The target is a putative adenylate kinase from Archaea.

Target sequence: MKIALTGTPGTGKTTVSKLFEEQGNKTVHLTEYVKEKGLGEQKEQFHVNVKEMREALKDEDFNVVEGHLSHHVPVDICIVLRTRPDLLRGRLEKRDYSAEKVEDNVESEALDVILSEAVQEQETVIEIDTTEKRPEEVFEEAKRKIEKGEKSYGNFDWTRFL

Starting minibinder sequence: SRELRKALDKYLRLYIRTRDPEVIELLNRVVRTKEELREMIAFIKEKYRAGDPEFKDFFVAYELLLVAREVLERMKQ

The predicted pose of the binder on its target:
Amino acid sequence: MKIALTGTPGTGKTTVSKLFEEQGNKTVHLTEYVKEKGLGEQKEQFHVNVKEMREALKDEDFNVVEGHLSHHVPVDICIVLRTRPDLLRGRLEKRDYSAEKVEDNVESEALDVILSEAVQEQETVIEIDTTEKRPEEVFEEAKRKIEKGEKSYGNFDWTRFL
Amino acid sequence: SRELRKALDKYLRLYIRTRDPEVIELLNRVVRTKEELREMIAFIKEKYRAGDPEFKDFFVAYELLLVAREVLERMKQ
């Protein structure tokens, strides 16, 4: 079974993916993978060739692929981590991001951008709220919902944060 | 506003029927503020929840949210 773990930057994807890895899941960290394989181009920002990325990962041996573009990878279940936009802003402000980049990501989360992209590309999408949850709680919820294999999304309306 | 809702009804249905990117420009002409963008998103979700024949398909509803994101990006230009 192949799992994508996606979400807006700052939603906790990397931390949750490490919990999967600690339990013996072969994990691909997409940002590192695309750089190592030359699947992108550094301009003002690093631009990933999504078509080439998808082709490269089609035959890779992995259980989990983690990254904010991982919902473009052919998988069996796509987990979309969600974070309330005000909390997300606080997390992103602690990073070396411009104020504009912080606000772009907060707006994207408030507009359900990653969820909408995932729903367009994946058969089974499971949305998990990380707001006020520890990474271990998010991880255990993800395991339960993966085992059920049932679609679960469209649960949040955060447009008030736009 | 009533005029905004009439324009949204017209242009969103036109987009659903045609998938013409030029309709996004029509939407951008009537959706000029964040408040109006919130009205657009609320309209989409209201029609979806009401079971409107053109909006009730979940994939269509989420496609329209990507249209709303494009309108937001154009407002910044």

All structures and binding outcomes described here are computed predictions, and none has been measured.

## R38W+R69T

The mutant R38W+R69T is a predicted loss against the starting design. In the starting binder, Arg38 on helix 3 hydrogen-bonds to the backbone of target Leu162, while Arg69 on helix 4 lies against target Leu111 and Val113. Tryptophan may fit the polar contact poorly, and threonine may be too short to reach the nonpolar pair. The mutant cannot be placed reliably on the target, so both explanations are tentative.

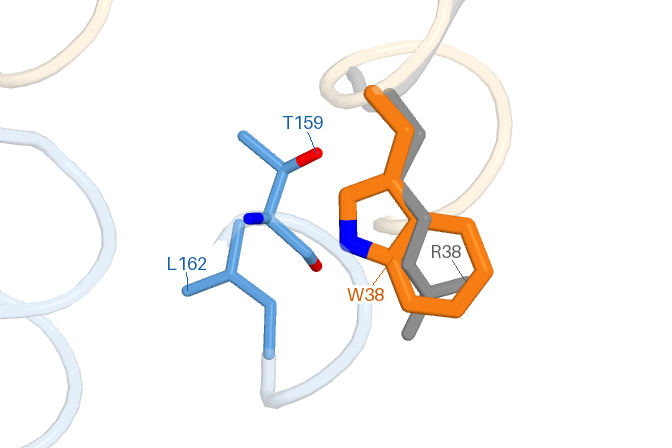
R38W is shown with the old side chain in gray, the new one in orange, and target Thr159 and Leu162 in blue. Here and below, any dashes link polar atoms that lie close in one sampled model; the text follows the consensus of the predictions, so the two can differ.

## Y62L+K76N

Y62L+K76N is inferior to the start by the score, and its binding mode is uncertain. On binder helix 4, Tyr62 originally covers target Leu115, Ser116 and Val119, and Lys76 forms salt bridges with target Asp104 and Glu107. Losing either the broad ring or the positive charge could be responsible.

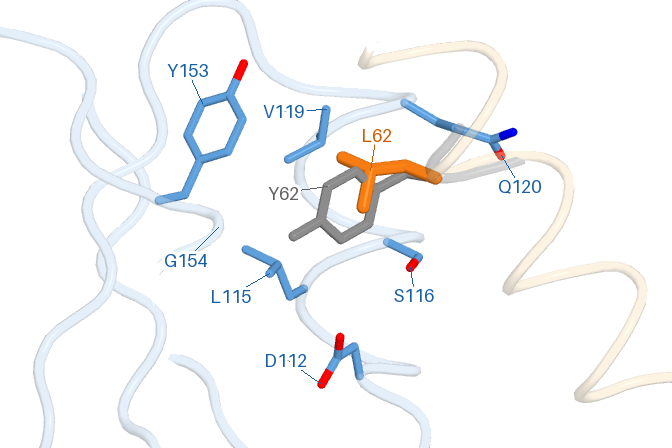
Y62L is shown with target Leu115, Ser116, Val119 and Tyr153.

## L66Y

The single substitution L66Y brings a predicted loss. Leu66, on binder helix 4, rests against the small Ser116 of the target. No dependable complex emerges with tyrosine, whose ring may be too bulky where the two helices meet.

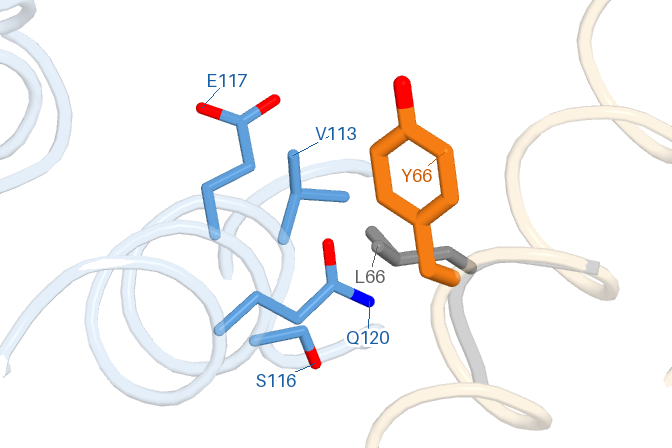
L66Y appears beside target Val113, Ser116, Glu117 and Gln120.

## R69K

R69K leaves predicted binding about the same and is not kept. Like the binder's arginine, lysine touches target Leu111 and Val113, and it adds a hydrogen bond to target Ser108. Both side chains have a hydrocarbon stem, which probably serves this nonpolar patch equally well.

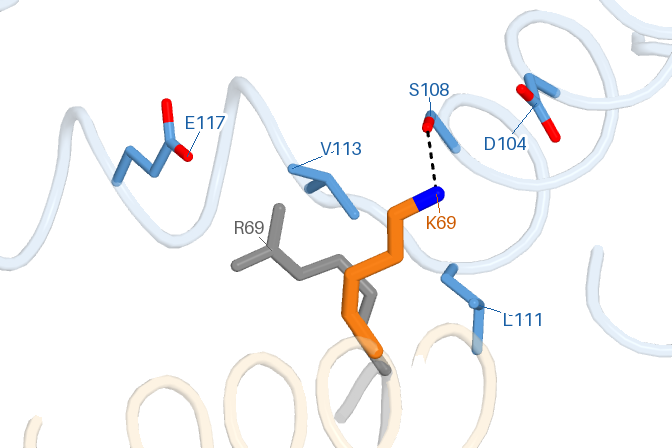
R69K is shown near target Ser108, Leu111 and Val113.

## L66T+L72N

Combining L66T+L72N gives a mutant inferior by the score. On binder helix 4, Leu66 had met target Ser116, and Leu72 had met target Glu107 and Leu111. Smaller, more polar replacements plausibly bury less nonpolar surface, although their contacts cannot be assigned with confidence.

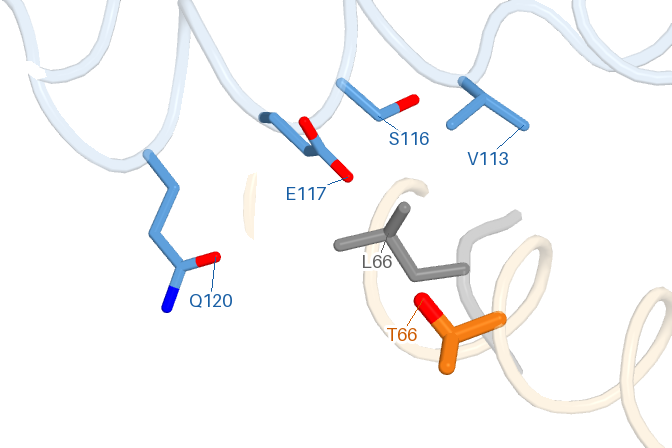
L66T is drawn with target Val113, Ser116 and Glu117.

## K45L+E63D

A predicted loss follows from K45L+E63D. Leucine cannot form the salt bridge that joins Lys45 on binder helix 3 to target Asp157, whereas Glu63 on binder helix 4 only grazes target Gln120 to begin with. The missing bridge is a plausible cause, but the substitutions are not separated and the mutant's placement is unreliable.

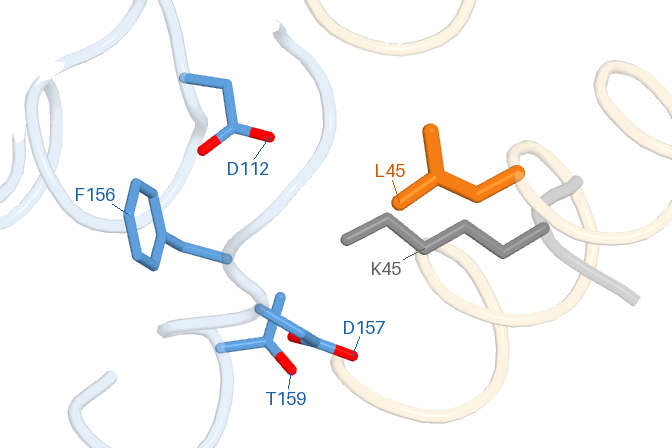
K45L is shown with target Asp112, Phe156, Asp157 and Thr159.

## K45A+F59Y

K45A+F59Y is inferior by the score and yields no well-defined complex. Alanine removes the binder's bridge to target Asp157. Tyrosine adds a hydroxyl to Phe59 on binder helix 4, whose ring had touched target Val119 while its backbone bonded to target Gln120. Either change may contribute.

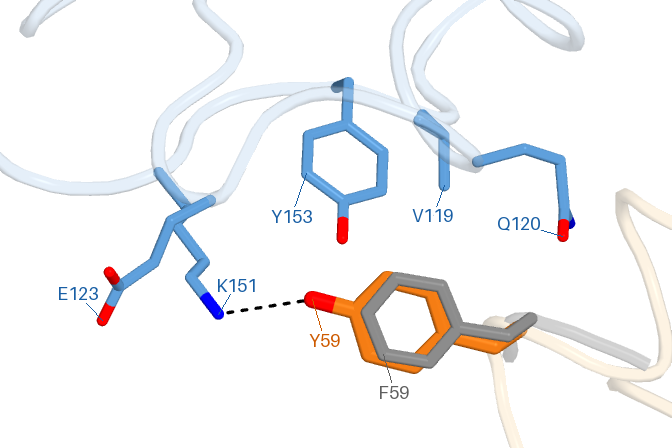
F59Y appears with target Val119, Gln120 and Tyr153.

## F58L+E63I

For F58L+E63I, the result is a predicted loss. Phe58 on binder helix 4 originally leans on target Val119 and Tyr153. Leucine may fit there less well, or isoleucine at binder position 63 may be a poor neighbor for the polar target Gln120. The modelled arrangement is too uncertain to decide.

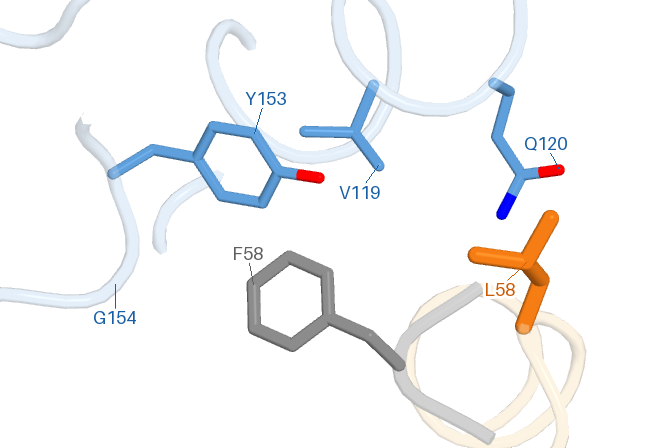
F58L, overlaid on the earlier design's pose, is shown with target Val119 and Tyr153.

## K34A+L72V

By the score, K34A+L72V is inferior to the start. Lys34 on binder helix 3 had paired with target Glu107, and binder Leu72 had covered that same glutamate and target Leu111. Trimming both probably loosens this end of the interface, though no trustworthy structure shows it.

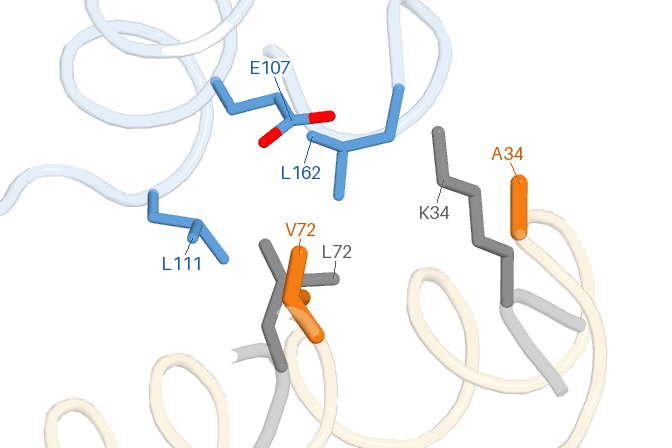
K34A+L72V is shown with target Glu107, Leu111 and Leu162.

## L72K+K76R

L72K+K76R produces a predicted loss, leaving the start as the best design so far. Binder Lys72 would put a charge beside the nonpolar target Leu111, while binder Arg76 keeps its charge but could alter the geometry of the bridges to target Asp104 and Glu107. The new contacts remain unresolved.

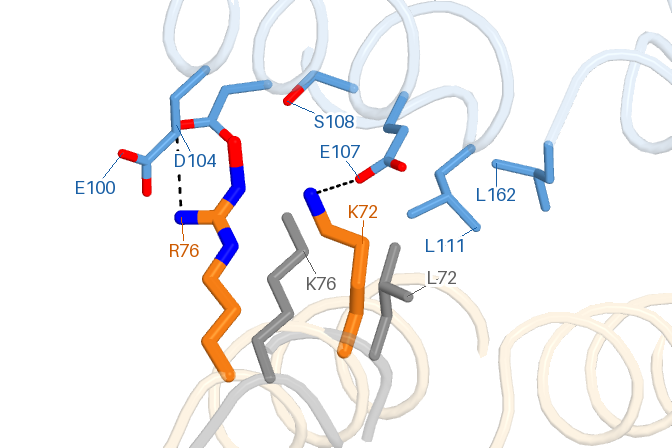
L72K+K76R is drawn with target Asp104, Glu107 and Leu111.

## F59K

F59K gives a large predicted gain and becomes the best design so far. Binder Lys59 gives up the ring's contact with target Val119 but retains the backbone hydrogen bond to target Gln120. Elsewhere, binder Lys34 now reaches target Leu162 and binder Leu66 reaches target Val113, although binder Glu73 approaches the like-charged target Asp104.

A flexible, water-compatible side chain may let the binder seat itself better than a rigid ring does. This is an inference, since the local contacts alone do not explain the gain.

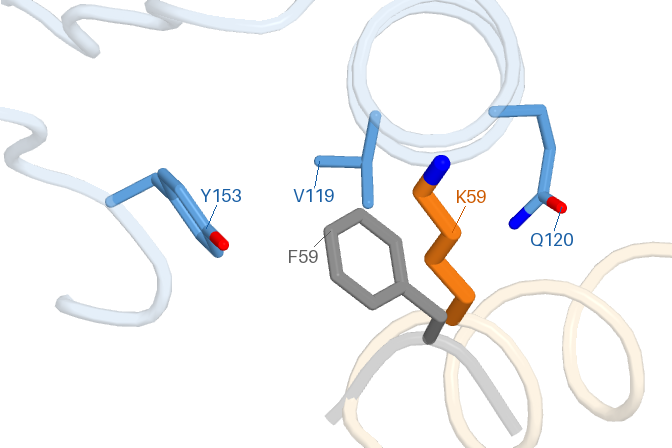
F59K is shown with target Val119, Gln120 and Tyr153.

## R69H

Added to the F59K design, R69H makes little predicted difference and is set aside. Binder His69 preserves the contacts with target Leu111 and Val113 but lacks the hydrogen bond that arginine makes to target Ser108 in this background. Together with R69K, this suggests that the bond contributes little.

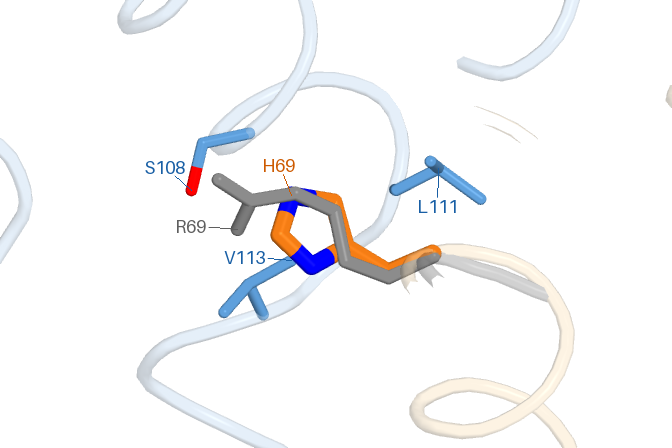
R69H appears beside target Ser108, Leu111 and Val113.

## K34H+Y62H

K34H+Y62H is far inferior to the F59K design by the score. Binder His34 loses the salt bridge to target Glu107 and only brushes target Leu162. Binder His62 still meets target Leu115 and Ser116, hydrogen-bonding to the serine, but exchanges target Val119 and Tyr153 for Phe156. Meanwhile, binder Lys59 settles against target Gln120, and binder Leu66 leaves target Glu117. The new contacts apparently fail to repay the lost ion pair and aromatic coverage, though the cost cannot be divided between the substitutions.

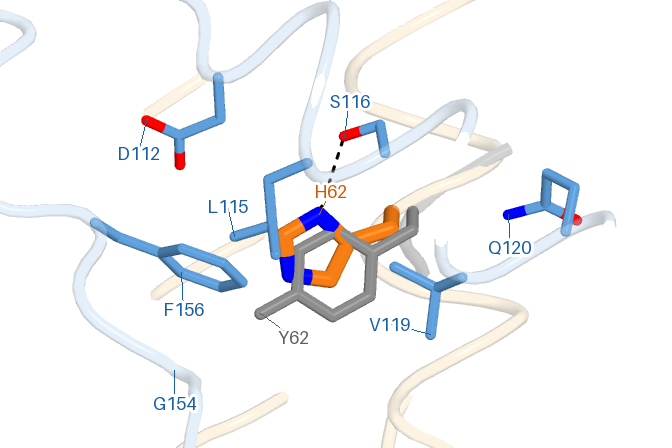
Y62H is shown with target Leu115, Ser116, Val119 and Phe156.

## R38I+K76T

A large predicted loss accompanies R38I+K76T. Binder Ile38 still touches target Thr159, but its side chain cannot donate a hydrogen bond to the backbone of target Leu162. Binder Thr76 makes no lasting contact where lysine had bridged target Asp104 and Glu107. Binder Leu66 and Leu72 also part from target Val113 and Glu107, respectively, and binder Glu73 moves away from target Asp104. The pattern suggests that helix 4 lifts away when both positive anchors are removed.

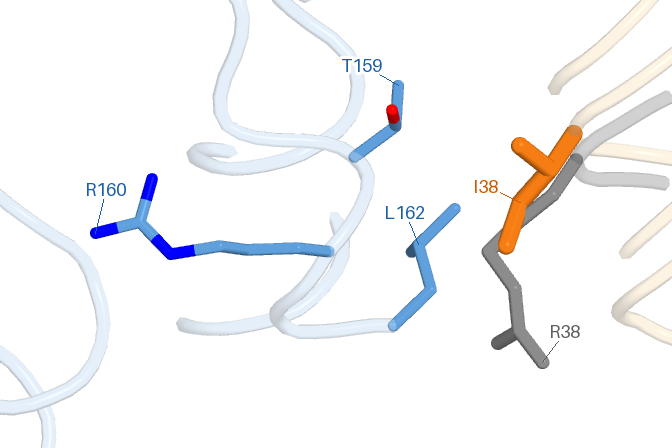
R38I is drawn with target Thr159, Arg160 and Leu162.

## K59N

K59N is markedly inferior by the score, so lysine stays. Binder Asn59 makes the same backbone hydrogen bond to target Gln120, leaving the difference unexplained by contacts. Simply replacing the ring with a polar group seems insufficient, and lysine's length or charge may matter.

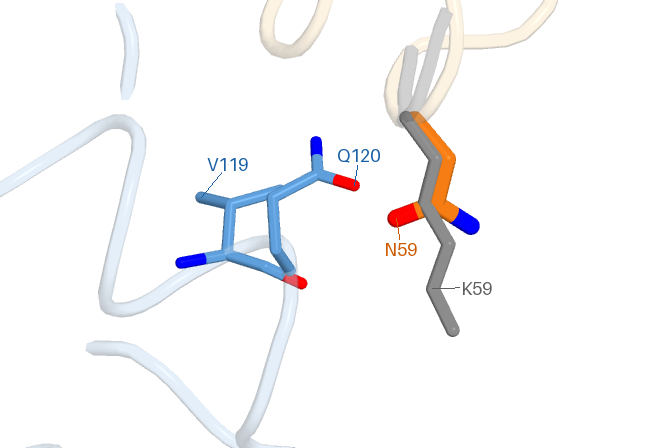
K59N appears with target Val119 and Gln120.

## F58P+R69H

F58P+R69H is superior to the F59K design by the score, and both substitutions are kept. Binder Pro58 holds on to target Tyr153 while releasing Val119. Binder His69 again covers target Leu111 and Val113 without bonding to Ser108. Because R69H alone was neutral, the gain points to proline, by itself or in concert with histidine. Its constrained backbone may suit the beginning of helix 4, a benefit that contacts would not reveal.

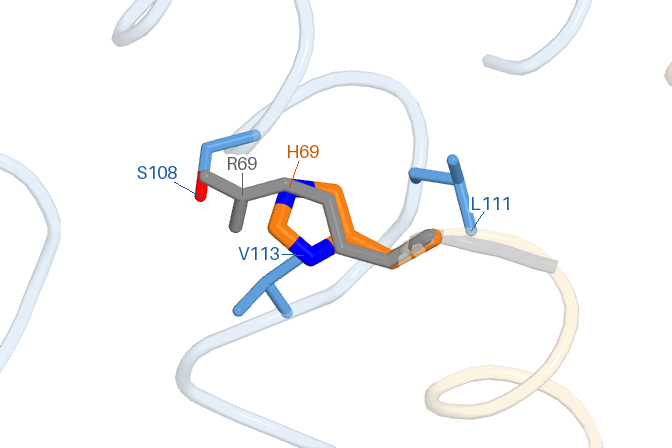
R69H is shown in the double mutant with target Ser108, Leu111 and Val113.

## What the target asks of a binder

The best design overall carries F58P+F59K+R69H. It represents a large predicted gain over the start, and its interface is modelled with confidence.

Final sequence: SRELRKALDKYLRLYIRTRDPEVIELLNRVVRTKEELREMIAFIKEKYRAGDPEFKDPKVAYELLLVAHEVLERMKQ

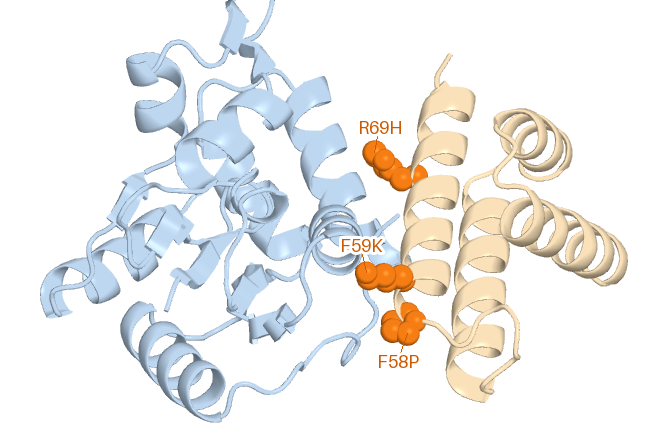
The final complex is shown with the target in pale blue, the binder in pale orange, and the side chains changed by F58P+F59K+R69H as orange spheres.

The predictions favor a largely nonpolar face on binder helix 4. Tyr62 spreads over target Leu115, Ser116, Val119 and Tyr153, with binder Leu66 and Leu72 extending the coverage toward target Val113 and Leu111. Binder position 69 accepts arginine, lysine or histidine, all of which reach that nonpolar pair. Proline at 58 and lysine at 59 are preferred for reasons that direct contacts leave open.

Around this face, the predictions favor long, positive side chains. Binder Lys34 and Lys76 meet the target's acidic Asp104/Glu107 patch, binder Lys45 pairs with target Asp112 and Asp157, and binder Arg38 bonds to the backbone of target Leu162.

They disfavor tyrosine at binder position 66 and asparagine or phenylalanine in place of Lys59. Removing the positive anchors or replacing Tyr62 or Leu72 also looks costly, although that evidence comes entirely from paired substitutions.